# Two Helices Against a Tyrosine-Rich Face: Designing a Binder for an Immunity Protein 40 Domain

Target, an Immunity protein 40 domain-containing protein from Euryarchaeota: MNRKYGFPSYFPEILLEKAVDLKEIGIYNYAWKSDESIATVEFLANNGFIILGGDVFSLNNEVIESTGDSWYFESENIREKATIDESKEQAVSYIEKYAKKNTDEEYIYSIVFEASK

Starting binder, a 93-residue minibinder: DELLKAIELLIKKIISAYKEAKKSDDPESGFNGVLFQMRSLISQMKFQGMSPEEAIELFEELLEILAEEFGVSDEDVDELIEEFKKLANEYFN

The site on the target combines a short helical stretch around Lys23 to Ile25, a loop with Gly26 and Tyr28, and a group of strands carrying Leu52 to Asp55, Ser70 to Tyr72, Val112 and Glu114. Loop residues Tyr5, Gly6, Phe73 and Ser75 fill in the edges. The binder meets this surface mostly with its first two helices. In the starting model, its Phe36 lies over the strands against Leu52, Gly53, Gly54, Ser70, Tyr72 and Val112, while its Phe47 rests against Tyr5, Gly6 and Tyr28.

Both the structures and the outcomes described here are computed, with each design judged on its predicted interface, and nothing was measured in a laboratory. Each design starts from the parent sequence, meaning the best one so far by prediction.

## Helix 2 beside Tyr72 and the Phe73–Ser75 loop

The first design changed asparagine 32 to aspartate. In the parent sequence, Asn32 sat on helix 2 against the target's Tyr72 and Ile78, and its side chain hydrogen-bonded to the backbone of Phe73 and Ser75. The edit is predicted to be deleterious, so asparagine stayed. Asp32 still touched Tyr72, but both hydrogen bonds and the Ile78 contact were gone. The likely reason is charge: aspartate is about the same size as asparagine, but it puts a negative group beside a loop that already carries Glu74.

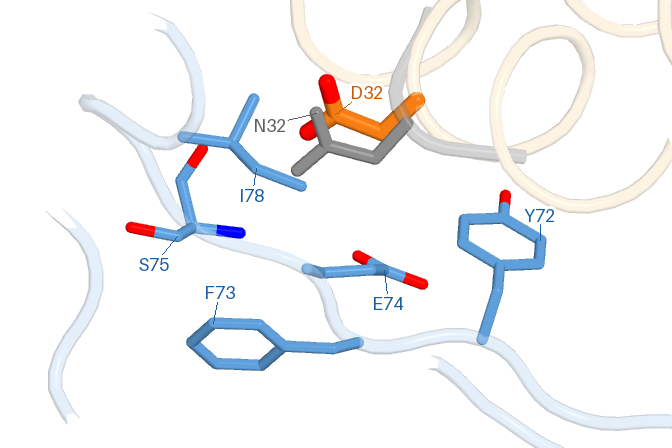
Asparagine 32 to aspartate, with the old side chain in gray, the new one in orange and the target's Tyr72, Phe73, Glu74, Ser75 and Ile78 in blue. Each close-up shows one of several predicted models, with close polar atoms joined by dashes; the text goes by what most predictions agree on, which may be fewer bonds.

The next design made three edits on helix 2: asparagine 32 to glutamine, glycine 33 to leucine, and arginine 39 to tryptophan. Gly33 had only a light contact with Tyr72, while Arg39 lay against Leu52 and Val112 and formed a salt bridge with the target's Glu114. Together the edits made a far poorer predicted binder, and none was kept. The model did not place the new side chains reliably, so their contacts cannot be read. Losing the positive charge opposite Glu114 may have contributed, but the three effects cannot be separated.

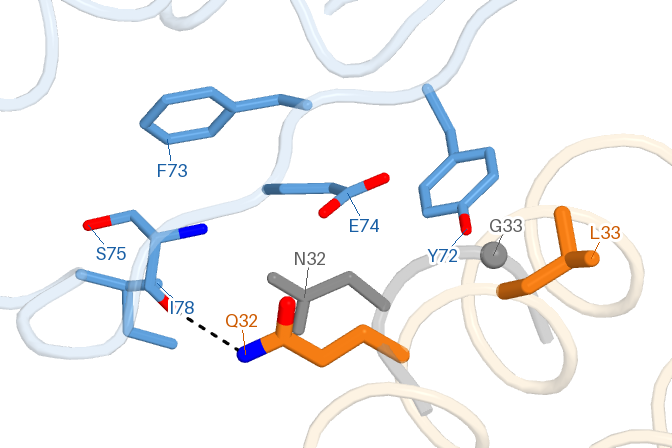
Asparagine 32 to glutamine and glycine 33 to leucine, near the target's Tyr72, Phe73, Glu74, Ser75 and Ile78.

## Asp55 and the Tyr28 surface

Attention then moved to helix 1, where lysine 13 was changed to glutamine. Lys13 had formed a salt bridge with the target's Asp55. This single edit is predicted to weaken binding greatly, and the parent sequence was left unchanged. Gln13 had no dependable position in the model. Glutamine is polar but uncharged, so the loss of a positive partner for Asp55 is a reasonable explanation.

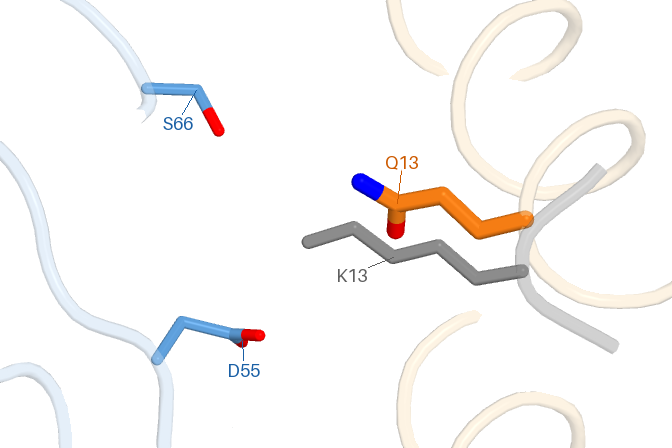
Lysine 13 to glutamine, near the target's Asp55 and Ser66.

Another design combined glycine 33 to alanine, phenylalanine 47 to tryptophan, and glutamine 48 to leucine. Phe47 covered Tyr5, Gly6 and Tyr28, Gln48 also lay against Tyr28, and Gly33 just reached Tyr72. The set is predicted to bind much more weakly, and it was dropped. None of the three new residues settled into a trustworthy position, so the contacts do not show which edit was responsible. Tryptophan's extra bulk at position 47 is one possible cause.

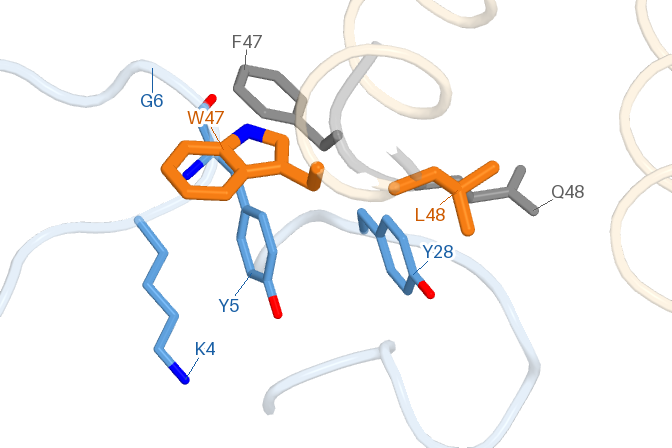
Phenylalanine 47 to tryptophan and glutamine 48 to leucine, near the target's Lys4, Tyr5, Gly6 and Tyr28.

Next came lysine 22 to methionine with glutamine 44 to asparagine. Lys22 had no lasting contact with the target. Gln44 rested on Tyr28, and its side chain hydrogen-bonded to the backbone of Gly26 and Tyr28. The pair is predicted to be neutral and was not carried forward. Asn44 kept every one of those contacts, and Met22 still touched nothing. Asparagine carries the same amide group on a shorter side chain, which probably explains why so little changed.

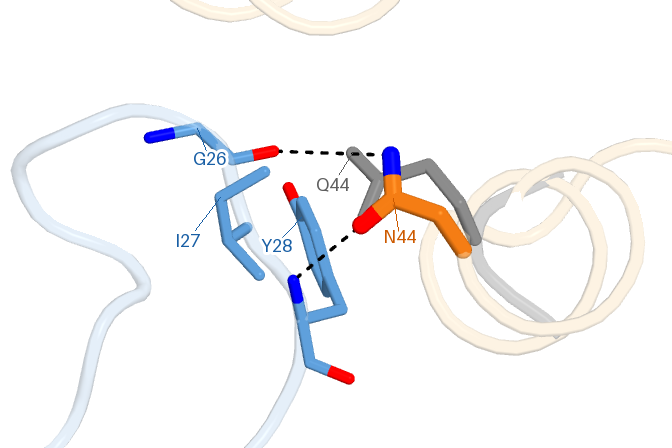
Glutamine 44 to asparagine, near the target's Gly26, Ile27 and Tyr28.

## Both helices at once

The following design changed lysine 13 to arginine, asparagine 32 to leucine, and glutamate 90 to tyrosine. Lys13 and Asn32 held the contacts already described, and Glu90, on helix 4, formed a salt bridge with the target's Arg79. The result was a much poorer predicted binder, and the parent sequence stood. No new side chain had a reliable placement. Leucine cannot make the hydrogen bonds that Asn32 made, and tyrosine cannot replace Glu90's charge, so either could have contributed.

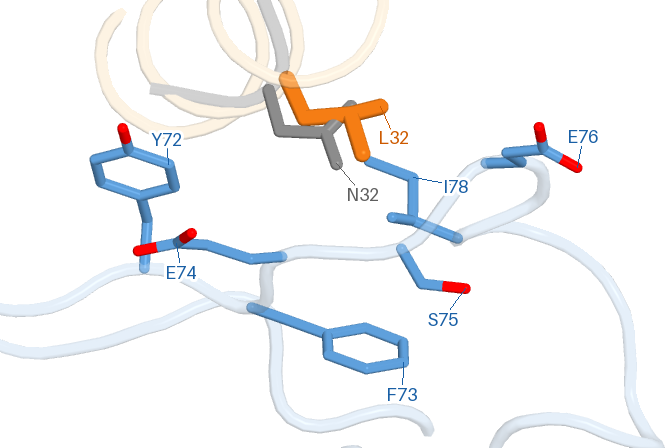
Asparagine 32 to leucine, laid onto the earlier design's pose, near the target's Tyr72, Phe73, Glu74, Ser75, Glu76 and Ile78.

Arginine 13 was then tried again, this time with glutamate 2 changed to glutamine. Glu2, near the start of helix 1, made only slight contact with Glu24, Ile25 and Gly26, and Lys13 still paired with Asp55. This design too is predicted to bind far more weakly, and neither edit was kept. The model gave no dependable view of either new residue. Arginine keeps the positive charge, so charge alone does not account for the result, and the contacts offer no better answer.

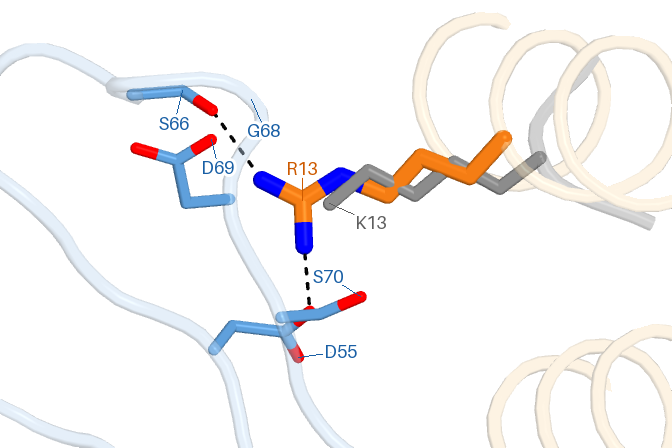
Lysine 13 to arginine, near the target's Asp55, Ser66, Gly68, Asp69 and Ser70.

Two tryptophans came next: glycine 33 to tryptophan on helix 2, and leucine 87 to tryptophan on helix 4. Gly33 was close to Tyr72 and Leu87 close to Arg79, each with minimal contact. The pair is predicted to be strongly deleterious and was set aside. Neither tryptophan could be placed with confidence. A very large side chain replacing glycine may simply lack room, though the design does not separate it from the change at position 87.

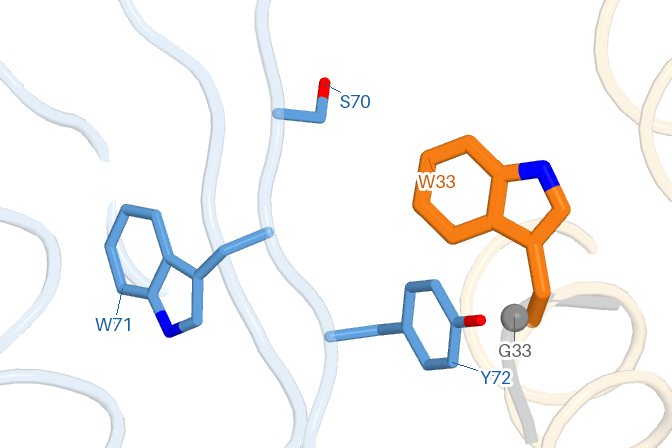
Glycine 33 to tryptophan, near the target's Ser70, Trp71 and Tyr72.

## Around Tyr28 and Glu114

A further design joined asparagine 32 to glutamine with glutamine 48 to methionine and aspartate 76 to glutamate. Asn32 and Gln48 had their original contacts, with Tyr72 and its neighboring loop and with Tyr28, while Asp76 on helix 4 had none that lasted. This combination is predicted to bind more tightly, and all three edits were carried forward. Gln32 kept Tyr72 and the hydrogen bond to the backbone of Ser75, but lost Phe73 and Ile78. Met48 stayed on Tyr28, and elsewhere Ala6 met Gly26, Leu9 met Ser66, and Gln37 hydrogen-bonded to Ser70. Methionine's nonpolar side chain may suit the tyrosine ring, but the gain belongs to the set.

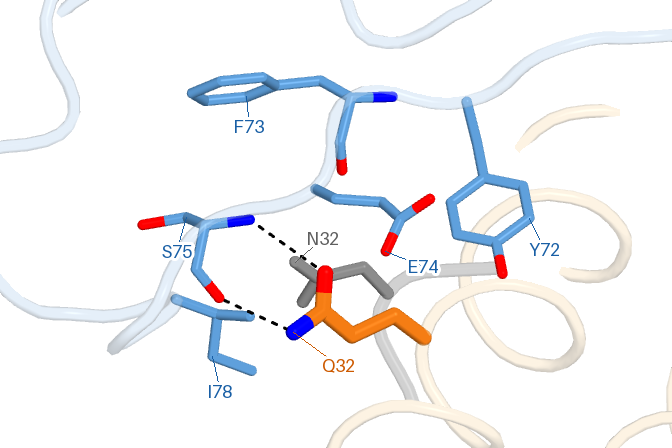
Asparagine 32 to glutamine, near the target's Tyr72, Phe73, Glu74, Ser75 and Ile78.

With those edits in the parent sequence, arginine 39 was changed to lysine and methionine 48 to tyrosine. Arg39 held the salt bridge to Glu114, and Met48 lay on Tyr28. The outcome was a poorer predicted binder, and the parent sequence was retained. Tyr48 still met Tyr28, but Lys39 lost Glu114 and only grazed Leu52. On helix 1, Leu3 came away from Gly26 and Tyr28, and Leu9 from Ser66. The lost salt bridge is a plausible cause, although the two edits were not tested apart.

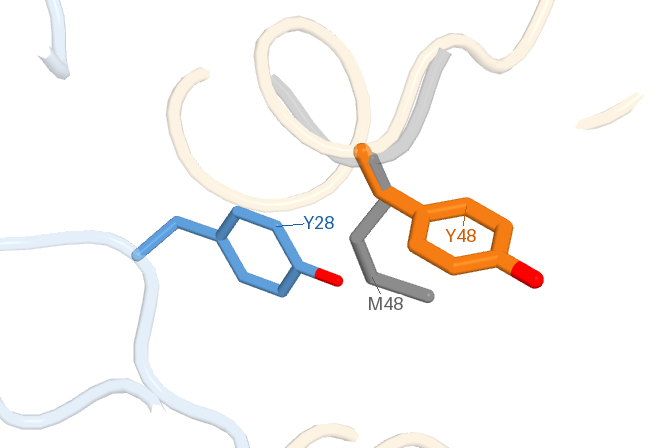
Methionine 48 to tyrosine, near the target's Tyr28.

## The start of helix 1

Glutamate 2 was next changed to phenylalanine, on its own. Glu2 had touched Glu24, Ile25 and Gly26 only lightly. The edit is predicted to make essentially no difference, and glutamate was kept. Phe2 had the same light contacts, so its larger nonpolar surface apparently found little to cover.

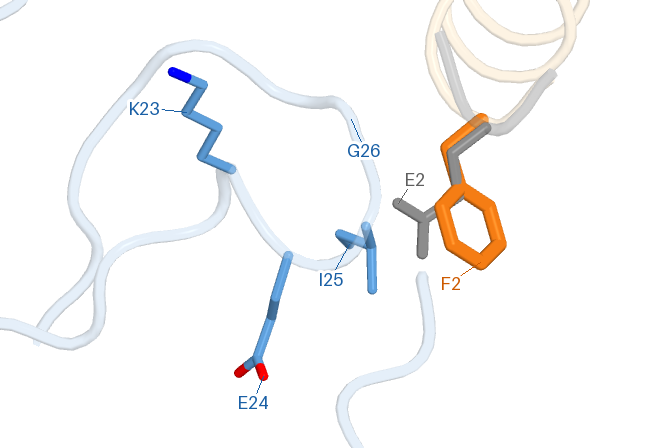
Glutamate 2 to phenylalanine, near the target's Lys23, Glu24, Ile25 and Gly26.

One position along, leucine 3 was changed to glutamate. Leu3 had rested on Gly26 and Tyr28. This edit is predicted to be beneficial and joined the parent sequence. Glu3 stayed against Tyr28 and added a hydrogen bond to it, though it gave up Gly26. Since tyrosine has a polar group as well as a ring, a polar side chain long enough to reach it probably helps here.

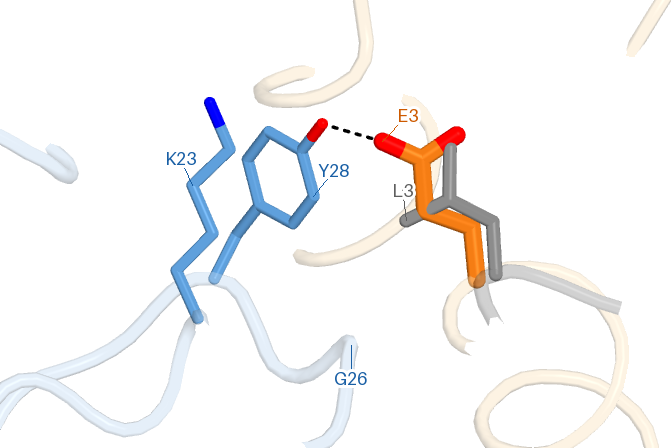
Leucine 3 to glutamate, near the target's Lys23, Gly26 and Tyr28.

The design after that paired glutamate 2 to proline with leucine 10 to phenylalanine. Glu2 had its slight contacts near Ile25, and Leu10 had no steady partner on the target. Together they made a better predicted binder, and both were carried forward. Pro2 now lay against Ile25 and Phe10 against Ile27, which Ala6 also reached. Added nonpolar contact with two isoleucines fits the gain, but how it divides between the edits is unknown.

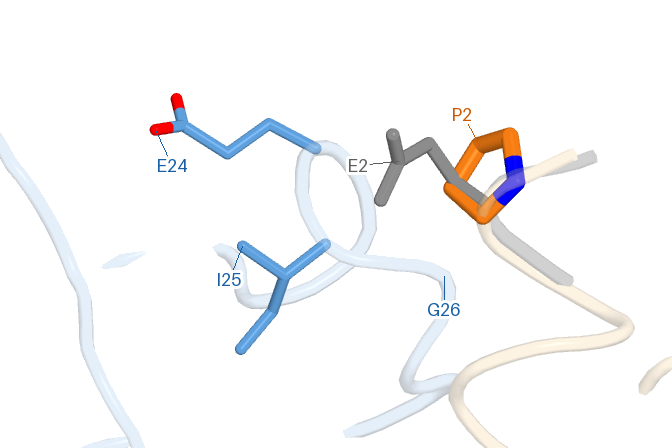
Glutamate 2 to proline, near the target's Glu24, Ile25 and Gly26.

## Tyr28 from both helices

The next design changed glutamate 3 to aspartate, serine 40 to leucine, and phenylalanine 47 to tyrosine. Glu3 had its hydrogen bond to Tyr28, Ser40 only brushed Val112, and Phe47 covered Tyr5, Gly6 and Tyr28. The trio is predicted to bind far more weakly, and the parent sequence was unchanged. Asp3 left Tyr28 for a salt bridge with Lys23, Leu40 pressed on Val112, and Tyr47 hydrogen-bonded to the backbone of Tyr5. Meanwhile Gln32 lost its bond to Ser75. Aspartate's shorter side chain may explain the lost Tyr28 contact, but not necessarily the whole drop.

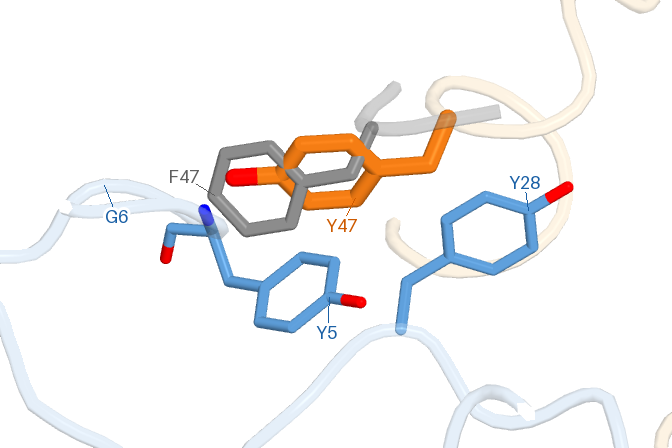
Phenylalanine 47 to tyrosine, near the target's Tyr5, Gly6 and Tyr28.

Glutamine 44 to asparagine then returned, this time alone. Gln44 was touching Ile27 and Tyr28 and hydrogen-bonding to the backbone of Gly26 and Tyr28. Once more the edit is predicted to be neutral, and glutamine remained. Asn44 kept both hydrogen bonds and Tyr28 but not Ile27, as might be expected of the same amide on a shorter side chain.

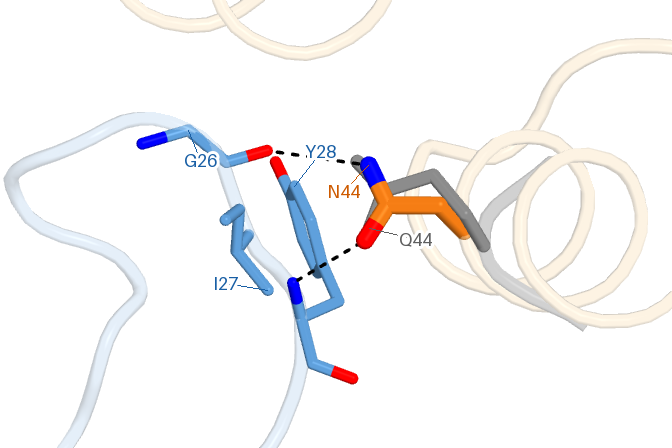
Glutamine 44 to asparagine, near the target's Gly26, Ile27 and Tyr28.

Phenylalanine 47 to tyrosine was also tested alone, against the same contacts with Tyr5, Gly6 and Tyr28. It came out level with the parent sequence by prediction and was not adopted. Tyr47 kept all three contacts and added a hydrogen bond to the backbone of Tyr5. The aromatic ring seems to matter more than the added polar group, and this edit is unlikely to have caused the trio's large drop by itself.

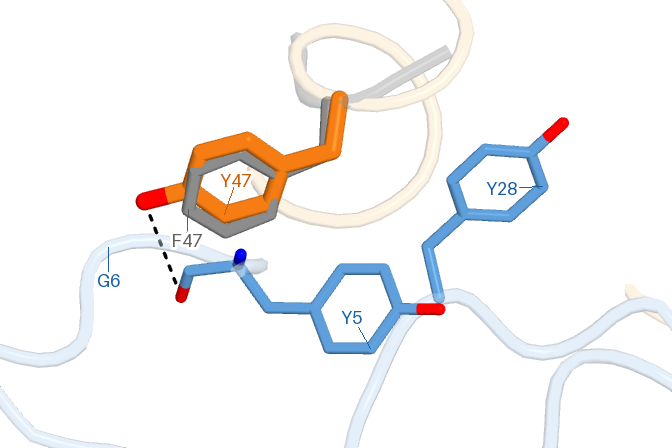
Phenylalanine 47 to tyrosine as a single edit, near the target's Tyr5, Gly6 and Tyr28.

## Asp55 between the helices

Another design changed lysine 13 to methionine and serine 40 to lysine. Lys13 formed the salt bridge with Asp55 and touched Gly68, and Ser40 was at the edge of Val112. The pair is predicted to bind more tightly, and both edits were carried forward. Met13 stayed on Gly68, while Lys40 took over the salt bridge with Asp55 and also lay against Val112. The positive charge facing Asp55 had in effect moved from helix 1 to helix 2, which may be why losing Lys13 was tolerated.

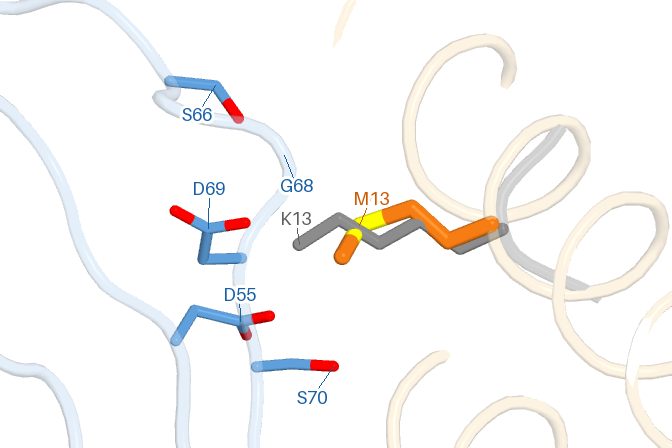
Lysine 13 to methionine, near the target's Asp55, Ser66, Gly68, Asp69 and Ser70.

That design is the overall best, and it is predicted to bind far more tightly than the starting one: DPELKAIELFIKMIISAYKEAKKSDDPESGFQGVLFQMRKLISQMKFMGMSPEEAIELFEELLEILAEEFGVSDEEVDELIEEFKKLANEYFN

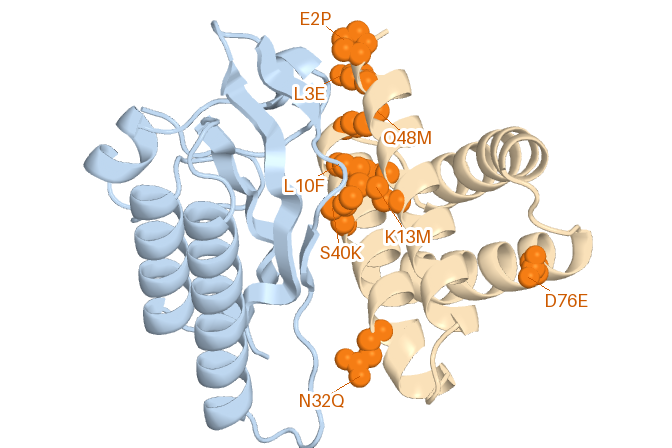
The whole final complex, with the target in pale blue, the binder in pale orange and the side chains that differ from the start shown as orange spheres.

## What this target wants from a binder

The predictions favor a binder that surrounds Tyr28 from two helices. Position 3 did best with glutamate, which is long enough to hydrogen-bond to that tyrosine. Position 47 wants an aromatic ring: phenylalanine and tyrosine scored alike, while tryptophan appeared only in a failed combination. Position 44 needs a side-chain amide for the backbone of Gly26 and Tyr28, and either glutamine or asparagine serves. Methionine at 48 belongs to the best design, though its own share is unproven.

Asp55 appears to want a positive partner, and lysine at position 40 provides one while methionine occupies position 13. Without that lysine, glutamine at 13 was strongly unfavorable, and arginine fared badly in two combinations. Arginine at 39, facing Glu114, is best kept, since both designs that replaced it lost ground. Near Ile25 and Ile27, proline at 2 and phenylalanine at 10 look favorable as a pair.

Beside Tyr72, position 32 suits a neutral amide. Aspartate was unfavorable there, and leucine appeared only in a much weaker combination. Glycine 33 is also safest left alone, because every design that enlarged it dropped sharply, although always alongside other edits. Phe36 was never varied, but it covers the central strands in the final model and is a sensible residue to preserve.